# Nanobody substitutions against a Mycobacteriaceae thioesterase

The target was a thioesterase from Mycobacteriaceae, possibly just one domain of it: MSGYWKAVEVAIPVNMHPVHINSFVTAEIHMLARRAGETVADVRIGAPREPRGDFIAWSASYLPARQMIPA

Starting nanobody (both chains numbered sequentially): EVKLVESGGGLVQPGGSLRLSCAASGSNSDIRLMGWYRQTPGKQRDLVADILGEINIYYGDSVKGRFTISRDNTKNTVYLQMNSLKPEDTAVYYCYGVRSGGRMYWGQGTQVTVSS

A model of the two together, with the target as the first chain:
């Protein structure tokens, strides 16, 4: 495994159709990375965790490409 | 807070058409997934169609080929064109949306009735 991969979790509604999961999780990861001042070189979609009420936490990781914003 | 407002329901004859609209109110709403479920009395809500962004589309098997979903992200509005309507399409249609962060929102529902 690359030592630069960042582990994240993405909340998914329990009733989201599976066809959208990869695209939704990927979009959320790009947003998380942008908030950290990063771009995304690669994404790995993991597995669902136990549901919590109306949500499922979906494990994932991303490989940052570079810092976009100093400070 | 995001609020979804449906319109376009009504009474139509079999074979007819209706167009549903659902607008997300609230500036800068980031609704990534939008679509419709429908519900007949005594049954669970069924996913009719939804769209992630502008091009990732799903249709339920019973509506594929007859219904078309589309979205105008500049207005945070999703549309459902319903053609070749059948009596079994009679239901309350609920708009729904999922925003960044995973929170889900539902509209109040609009009645579609297909009857001669």
């Amino acid at each position: 495994m690359s030592g630069y991969w960042k582990a994240v979790e993405v909340a998914i509604p329990v009733n989201m159709h599976p066809v959208h999961i990869n695209s939704f999780v990927t979009a959320e990861i790009h947003m998380l990375a942008r908030r950290a001042g990063e771009t995304v070189a690669d994404v790995r979609i993991g597995a669902p965790r136990e549901p919590r009420g109306d949500f499922i936490a979906w494990s994932a990781s991303y490989l940052p490409a570079r810092q976009m914003i100093p400070a | 807070e995001v609020k979804l407002v449906e319109s376009g329901g009504g009474l139509v004859q079999p074979g007819g058409s209706l167009r549903l609209s659902c607008a997300a109110s609230g500036s800068n709403s980031d609704i990534r997934l939008m679509g419709w479920y429908r519900q007949t009395p005594g049954k669970q809500r069924d996913l009719v169609a939804d769209i992630l962004g502008e091009i990732n589309i799903y249709y339920g098997d019973s509506v594929k080929g007859r219904f078309t979903i589309s979205r105008d992200n500049t207005k945070n509005t999703v549309y459902l064109q319903m053609n070749s309507l059948k009596p079994e399409d009679t239901a309350v249609y609920y708009c729904y949306g999922v925003r960044s962060g995973g929170r889900m929102y539902w509209g109040q529902g609009t009645q579609v009735t297909v009857s001669s």

All structures and binding changes here were computed predictions, not measurements.

## Step 1: positions 100 and 104

Changing serine 100 to histidine and methionine 104 to glutamine, both in the binder's CDR3, was likely a large improvement. Ser100 had hydrogen-bonded to the target's Glu28, whereas the longer His100 rested against Met31 on the same helix. Gln104 kept methionine's contact with the target's Pro13 and turned its contact with Asn15 into a hydrogen bond, a natural pairing of two amides. The binder's framework Tyr37 also gained a bond to Asn15. Either substitution could have driven the gain, and both entered the incumbent, the best design so far.

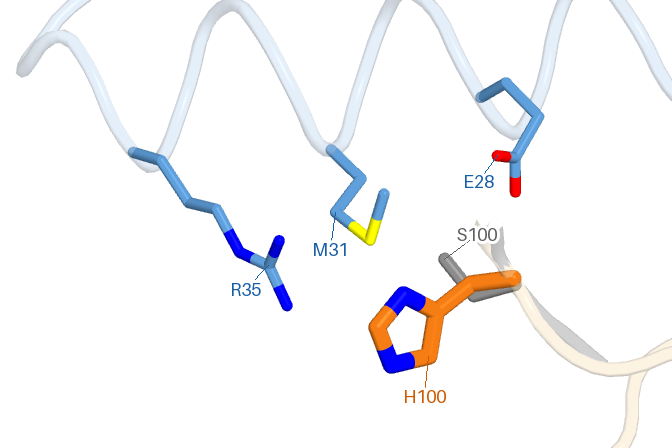
Serine 100 to histidine, with the old side chain gray, the new one orange, and target Glu28, Met31 and Arg35 blue. The close-ups each come from a single predicted structure, whose polar contacts are dashed; the discussion ignores those that don't recur across predictions.

## Step 2: positions 52 and 56

With leucine 52 to phenylalanine and asparagine 56 to valine in CDR2, predicted binding was tighter than the incumbent's. Phe52 covered the same target helix residues as leucine: His20, Ser23 and Phe24. Val56 traded asparagine's hydrogen bonds to His20 and Ser23 for packing on His20, and the binder's Tyr37 lost its bond to the target's Asn15 backbone. Better nonpolar coverage of the helix may have outweighed the lost bonds. Both substitutions were kept.

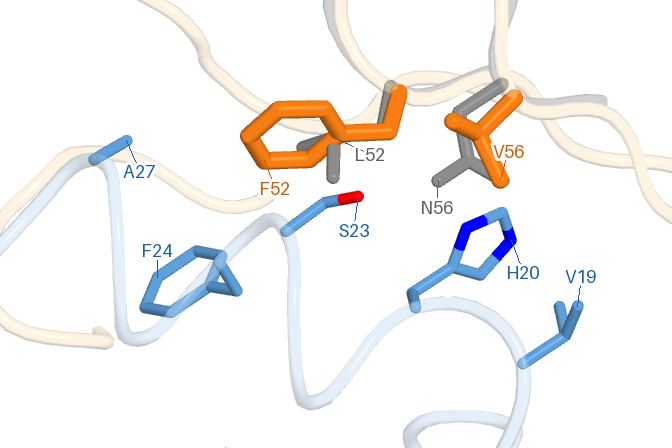
Leucine 52 to phenylalanine and asparagine 56 to valine beside target His20, Ser23 and Phe24.

## Step 3: positions 50 and 99

Aspartate 50 to tryptophan in CDR2, with arginine 99 to serine in CDR3, was expected to weaken binding sharply. Asp50 had packed against and hydrogen-bonded to the target's His20, while Arg99 only grazed Phe24. The variant could not be placed reliably. Replacing a small hydrogen-bond acceptor with a bulky ring was the likelier cause.

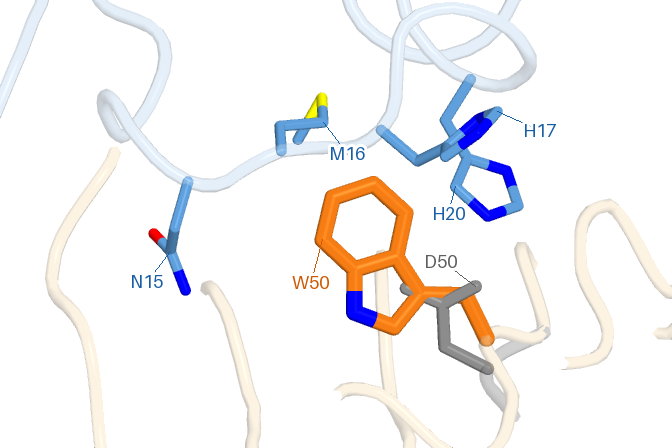
Aspartate 50 to tryptophan, overlaid on the earlier pose near target Met16, His17 and His20.

## Step 4: positions 52 and 101

Phenylalanine 52 to tyrosine with glycine 101 to tyrosine likely made complex formation much less favorable. No dependable binding geometry emerged. Phe52 had lain against the target helix, and CDR3's Gly101 had bonded to the target's Glu28 through its backbone. An added hydroxyl may have suited the first site poorly, or a large side chain may have disturbed the close backbone approach at the second.

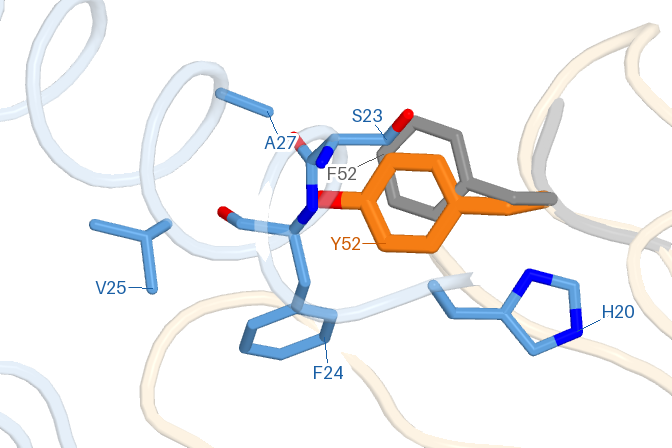
Phenylalanine 52 to tyrosine, superimposed on the earlier pose by target His20, Ser23 and Phe24.

## Step 5: positions 33 and 51

Leucine 33 to asparagine in CDR1, with isoleucine 51 to alanine in CDR2, was likely a major setback. Leu33 had sat against the target's Met16 and His20, and Ile51 only brushed His20. The variant's placement was uncertain. A polar amide probably matched Met16 poorly, though shrinking residue 51 could also have unsettled the nanobody itself.

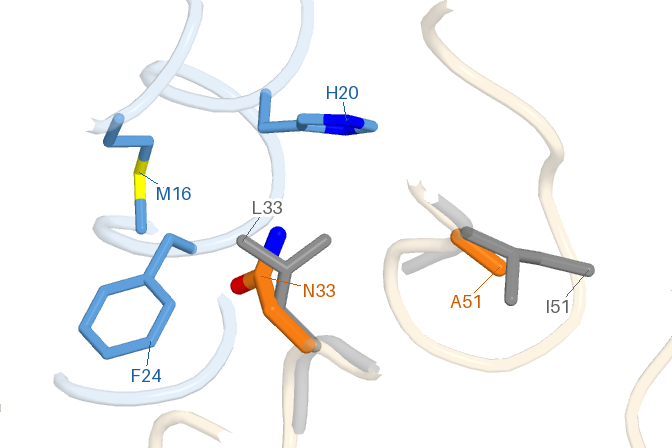
Leucine 33 to asparagine and isoleucine 51 to alanine on the earlier pose, with target Met16, His20 and Phe24.

## Step 6: positions 33 and 51

Leucine 33 to serine plus isoleucine 51 to proline gave a binder predicted to be far looser than the incumbent. Again there was no trustworthy pose. Serine offered little to replace leucine's packing on the target's Met16 and His20, and proline, which lacks a backbone NH, may have distorted CDR2.

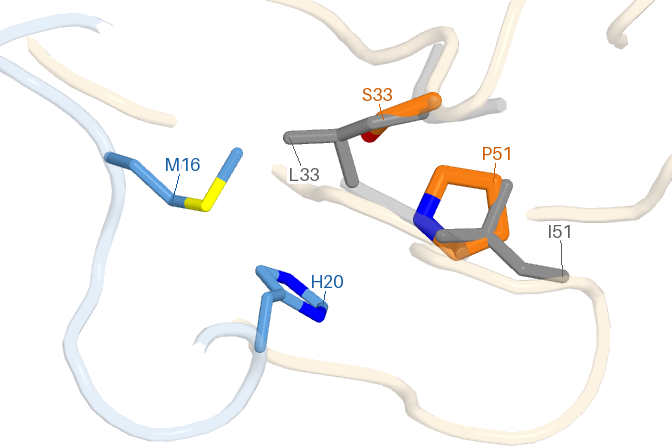
Leucine 33 to serine and isoleucine 51 to proline on the earlier pose, beside target Met16 and His20.

## Step 7: positions 32 and 58

Arginine 32 to glutamine in CDR1 and tyrosine 58 to threonine in CDR2 were expected to weaken binding greatly. Arg32 had lain along the target's Phe24, Ala27 and Glu28, forming a salt bridge with the last, while Tyr58 leaned on His17. The variant had no well-defined pose. Losing the charge, the ring or both could have been responsible.

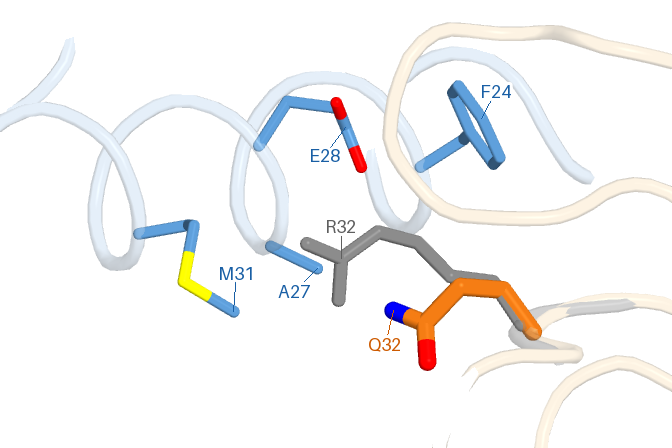
Arginine 32 to glutamine near target Phe24, Ala27 and Glu28.

## Step 8: positions 51 and 58

Isoleucine 51 to alanine with tyrosine 58 to methionine likely disfavored the complex strongly. Ala51 lost a faint contact with the target's His20. Met58 still met His17 and added Val19, and the binder's Tyr37 regained its bond to the Asn15 backbone. These contacts did not explain the decline, although a flexible chain may have supported His17 less well than a flat ring.

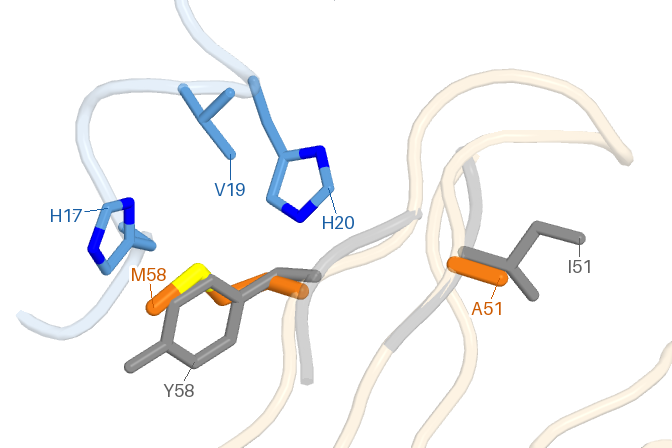
Tyrosine 58 to methionine and isoleucine 51 to alanine, with target His17, Val19 and His20.

## Step 9: positions 33 and 55

Leucine 33 to isoleucine, with isoleucine 55 to threonine in CDR2, was likely an improvement. Ile33 retained the target's Met16 and His20 and reached Phe24 as well, while residue 55 had no consistent target contact before or after. The binder's Phe52 extended to Ala27, and Arg32 stopped packing on Glu28 but kept the salt bridge. Isoleucine's different branching plausibly fitted the patch better, though Thr55 may have helped indirectly. Both joined the incumbent.

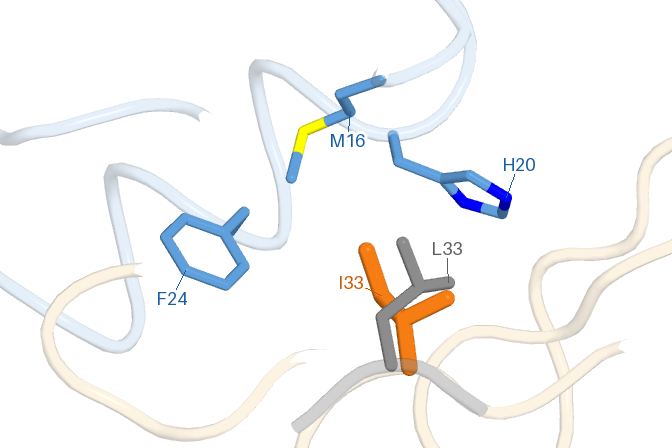
Leucine 33 to isoleucine among target Met16, His20 and Phe24.

## Step 10: positions 52 and 101

After phenylalanine 52 to serine and glycine 101 to serine, modelled binding was much looser than the incumbent's. No reliable arrangement was found. Serine was probably too small and polar to cover the target helix from His20 to Ala27, and even a short side chain at 101 may have hindered the backbone bond to Glu28.

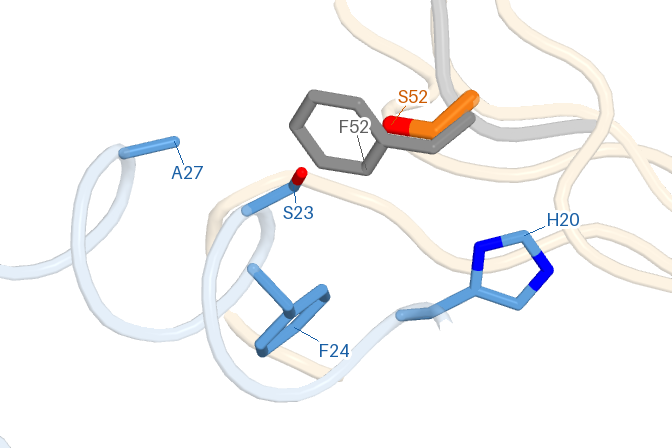
Phenylalanine 52 to serine, laid over the earlier pose with target His20, Ser23, Phe24 and Ala27.

## Step 11: positions 52 and 102

Phenylalanine 52 to valine, with glycine 102 to leucine in CDR3, was expected to weaken binding severely. The variant's position on the target was unresolved. Valine stayed nonpolar but had less reach across the helix than leucine or phenylalanine. Gly102 had only skimmed the target's Ala11, Pro13, Phe24 and Phe55, and leucine's effect there could not be separated out.

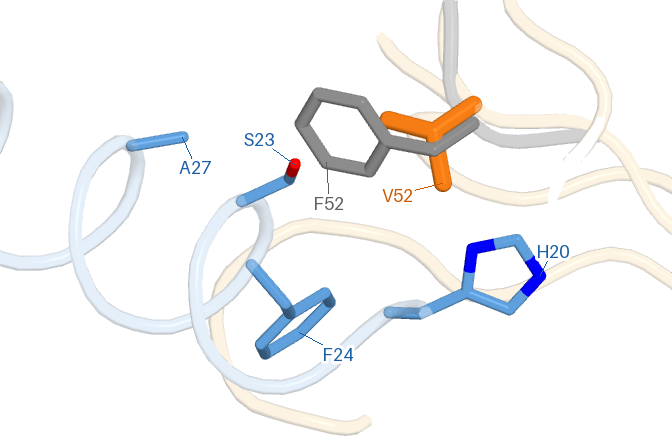
Phenylalanine 52 to valine on the earlier pose, facing target His20, Ser23, Phe24 and Ala27.

## Step 12: positions 32 and 58

Arginine 32 to valine with tyrosine 58 to serine likely worked heavily against complex formation. Val32 still touched the target's Phe24 but lost Ala27 and the Glu28 salt bridge. Ser58 remained against His17, with a much smaller side chain. The binder's His100 picked up packing and a hydrogen bond with Glu28, apparently too little to compensate.

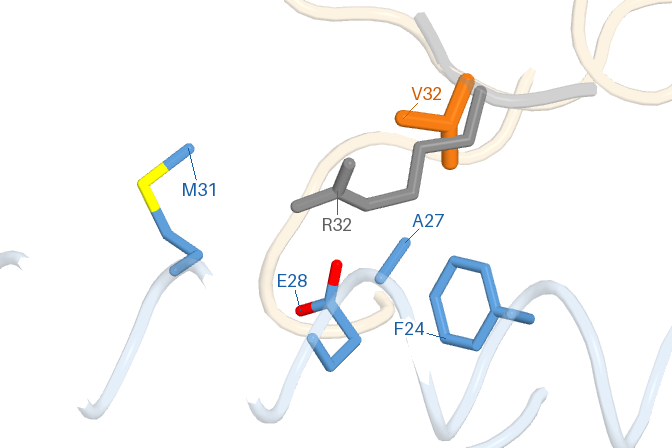
Arginine 32 to valine beside target Phe24, Ala27 and Glu28.

## Step 13: positions 33 and 58

Isoleucine 33 to valine with tyrosine 58 to glutamine was likely a large setback. One carbon shorter, Val33 only grazed the target's Met16, His20 and Phe24. Gln58 hydrogen-bonded to His17 and packed against it and Val19. Elsewhere in the binder, Arg32 gained packing on Glu28 and Val98 on Met16, but framework Leu47 lost His17 and Phe52 lost Ala27. The new contacts seemingly could not replace the original fit.

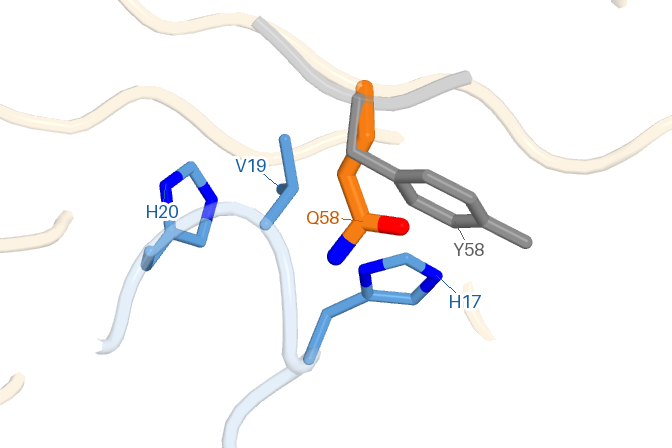
Tyrosine 58 to glutamine near target His17, Val19 and His20.

## Step 14: positions 52 and 58

Phenylalanine 52 to tyrosine plus tyrosine 58 to asparagine left predicted binding far below the incumbent's. Tyr52 kept the target's His20, Ser23 and Phe24 and bonded to the Ser23 backbone, but gave up Ala27. Asn58 bonded to His17 and touched Val19, while the binder's Leu47 again lost His17. As in step 13, added hydrogen bonds came with lost packing, suggesting that packing mattered more here.

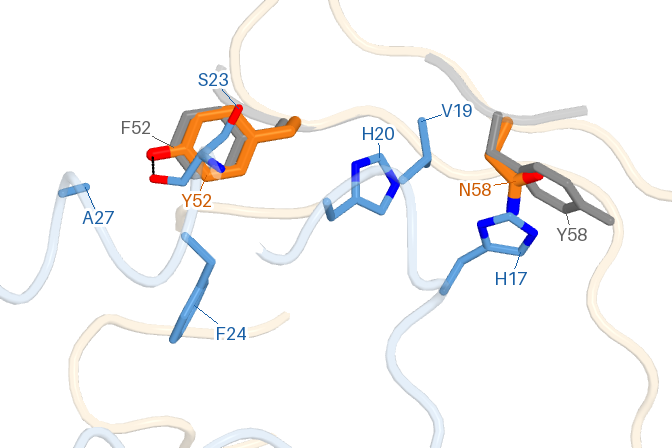
Phenylalanine 52 to tyrosine and tyrosine 58 to asparagine, with target His17, Val19, Ser23 and Ala27.

## Step 15: positions 32 and 51

Arginine 32 to glycine with isoleucine 51 to leucine was expected to weaken binding substantially. No convincing pose resulted. Glycine removed the side chain that had covered the target's Phe24 and Ala27 and paired with Glu28. That seemed more consequential than the conservative swap at 51, which had scarcely reached His20.

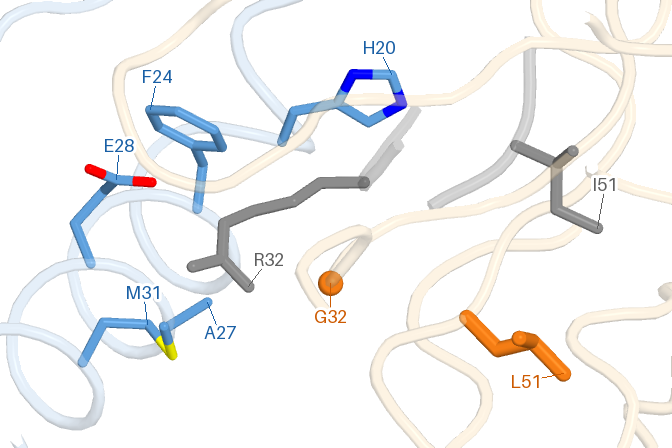
Arginine 32 to glycine and isoleucine 51 to leucine, with target His20, Phe24, Ala27 and Glu28.

## Step 16: positions 33 and 102

Isoleucine 33 to valine with glycine 102 to tryptophan likely disfavored complex formation. Trp102 spread across the target's Ala11, Ile12, Pro13, Asp54 and Phe55, far beyond glycine's light touch. However, Val33 only brushed Met16 and Phe24 and lost His20, and the binder's Phe52 again lost Ala27. The decline was milder than in step 13, but tryptophan's own contribution remained unclear.

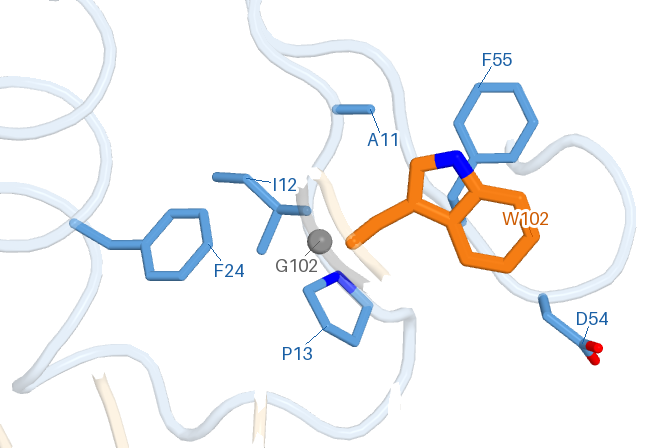
Glycine 102 to tryptophan beside target Ala11, Ile12, Pro13, Asp54 and Phe55.

## Step 17: positions 33 and 52

Isoleucine 33 to phenylalanine with phenylalanine 52 to lysine was likely a severe setback. The variant could not be positioned with confidence. A ring may have crowded isoleucine's place among the target's Met16, His20 and Phe24, while lysine brought a charge to a helix patch with no acidic partner among Phe52's contacts.

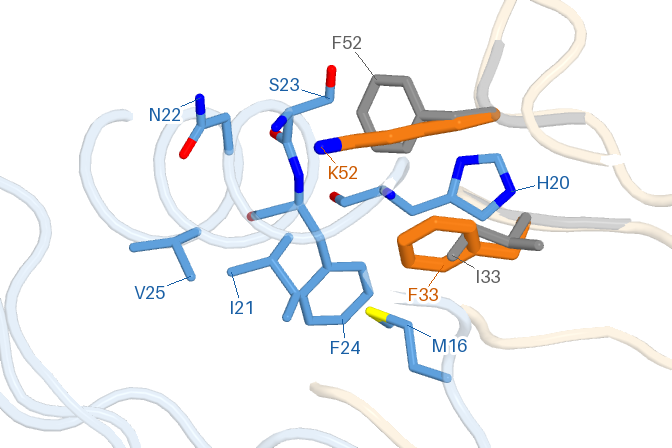
Isoleucine 33 to phenylalanine and phenylalanine 52 to lysine on the earlier pose, with target Met16, His20, Ser23 and Phe24.

## The best design and what the target favored

The step 9 design was the best overall: EVKLVESGGGLVQPGGSLRLSCAASGSNSDIRIMGWYRQTPGKQRDLVADIFGETVIYYGDSVKGRFTISRDNTKNTVYLQMNSLKPEDTAVYYCYGVRHGGRQYWGQGTQVTVSS

It carried Ile33, Phe52, Thr55, Val56, His100 and Gln104. Its predicted binding was far better than the starting nanobody's, with moderate confidence in the interface.

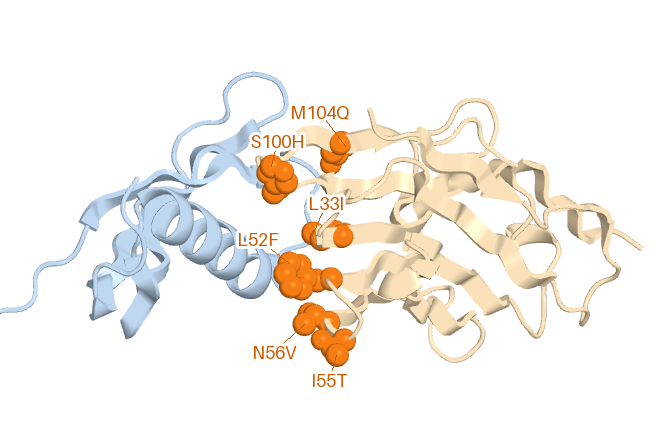
The final complex, with the target pale blue, the binder pale orange and the substituted side chains as orange spheres.

Because substitutions always came in pairs, preferences at single positions remained inferences. The predictions favored nonpolar coverage of the target's Met16 and its helix around His20 and Phe24: a medium aliphatic residue at binder position 33, preferably isoleucine, with phenylalanine at 52 and valine at 56. Around that core, they favored Arg32 pairing with the target's Glu28, Asp50 bonding to His20, and Tyr58 and Leu47 against His17. In the binder's CDR3, the best design had Val98 on Pro13 and Phe24, His100 on Met31, the Gly101 backbone bonded to Glu28, and Gln104 joining Tyr37 in bonding to Asn15.

The predictions argued against smaller, polar or aromatic residues at binder position 33, and against small, hydroxyl-bearing or charged ones at 52. Every variant that replaced Arg32, Asp50, Ile51, Tyr58, Gly101 or Gly102 also fared worse. Above all, they discouraged giving up close packing on the target helix or His17 for extra hydrogen bonds.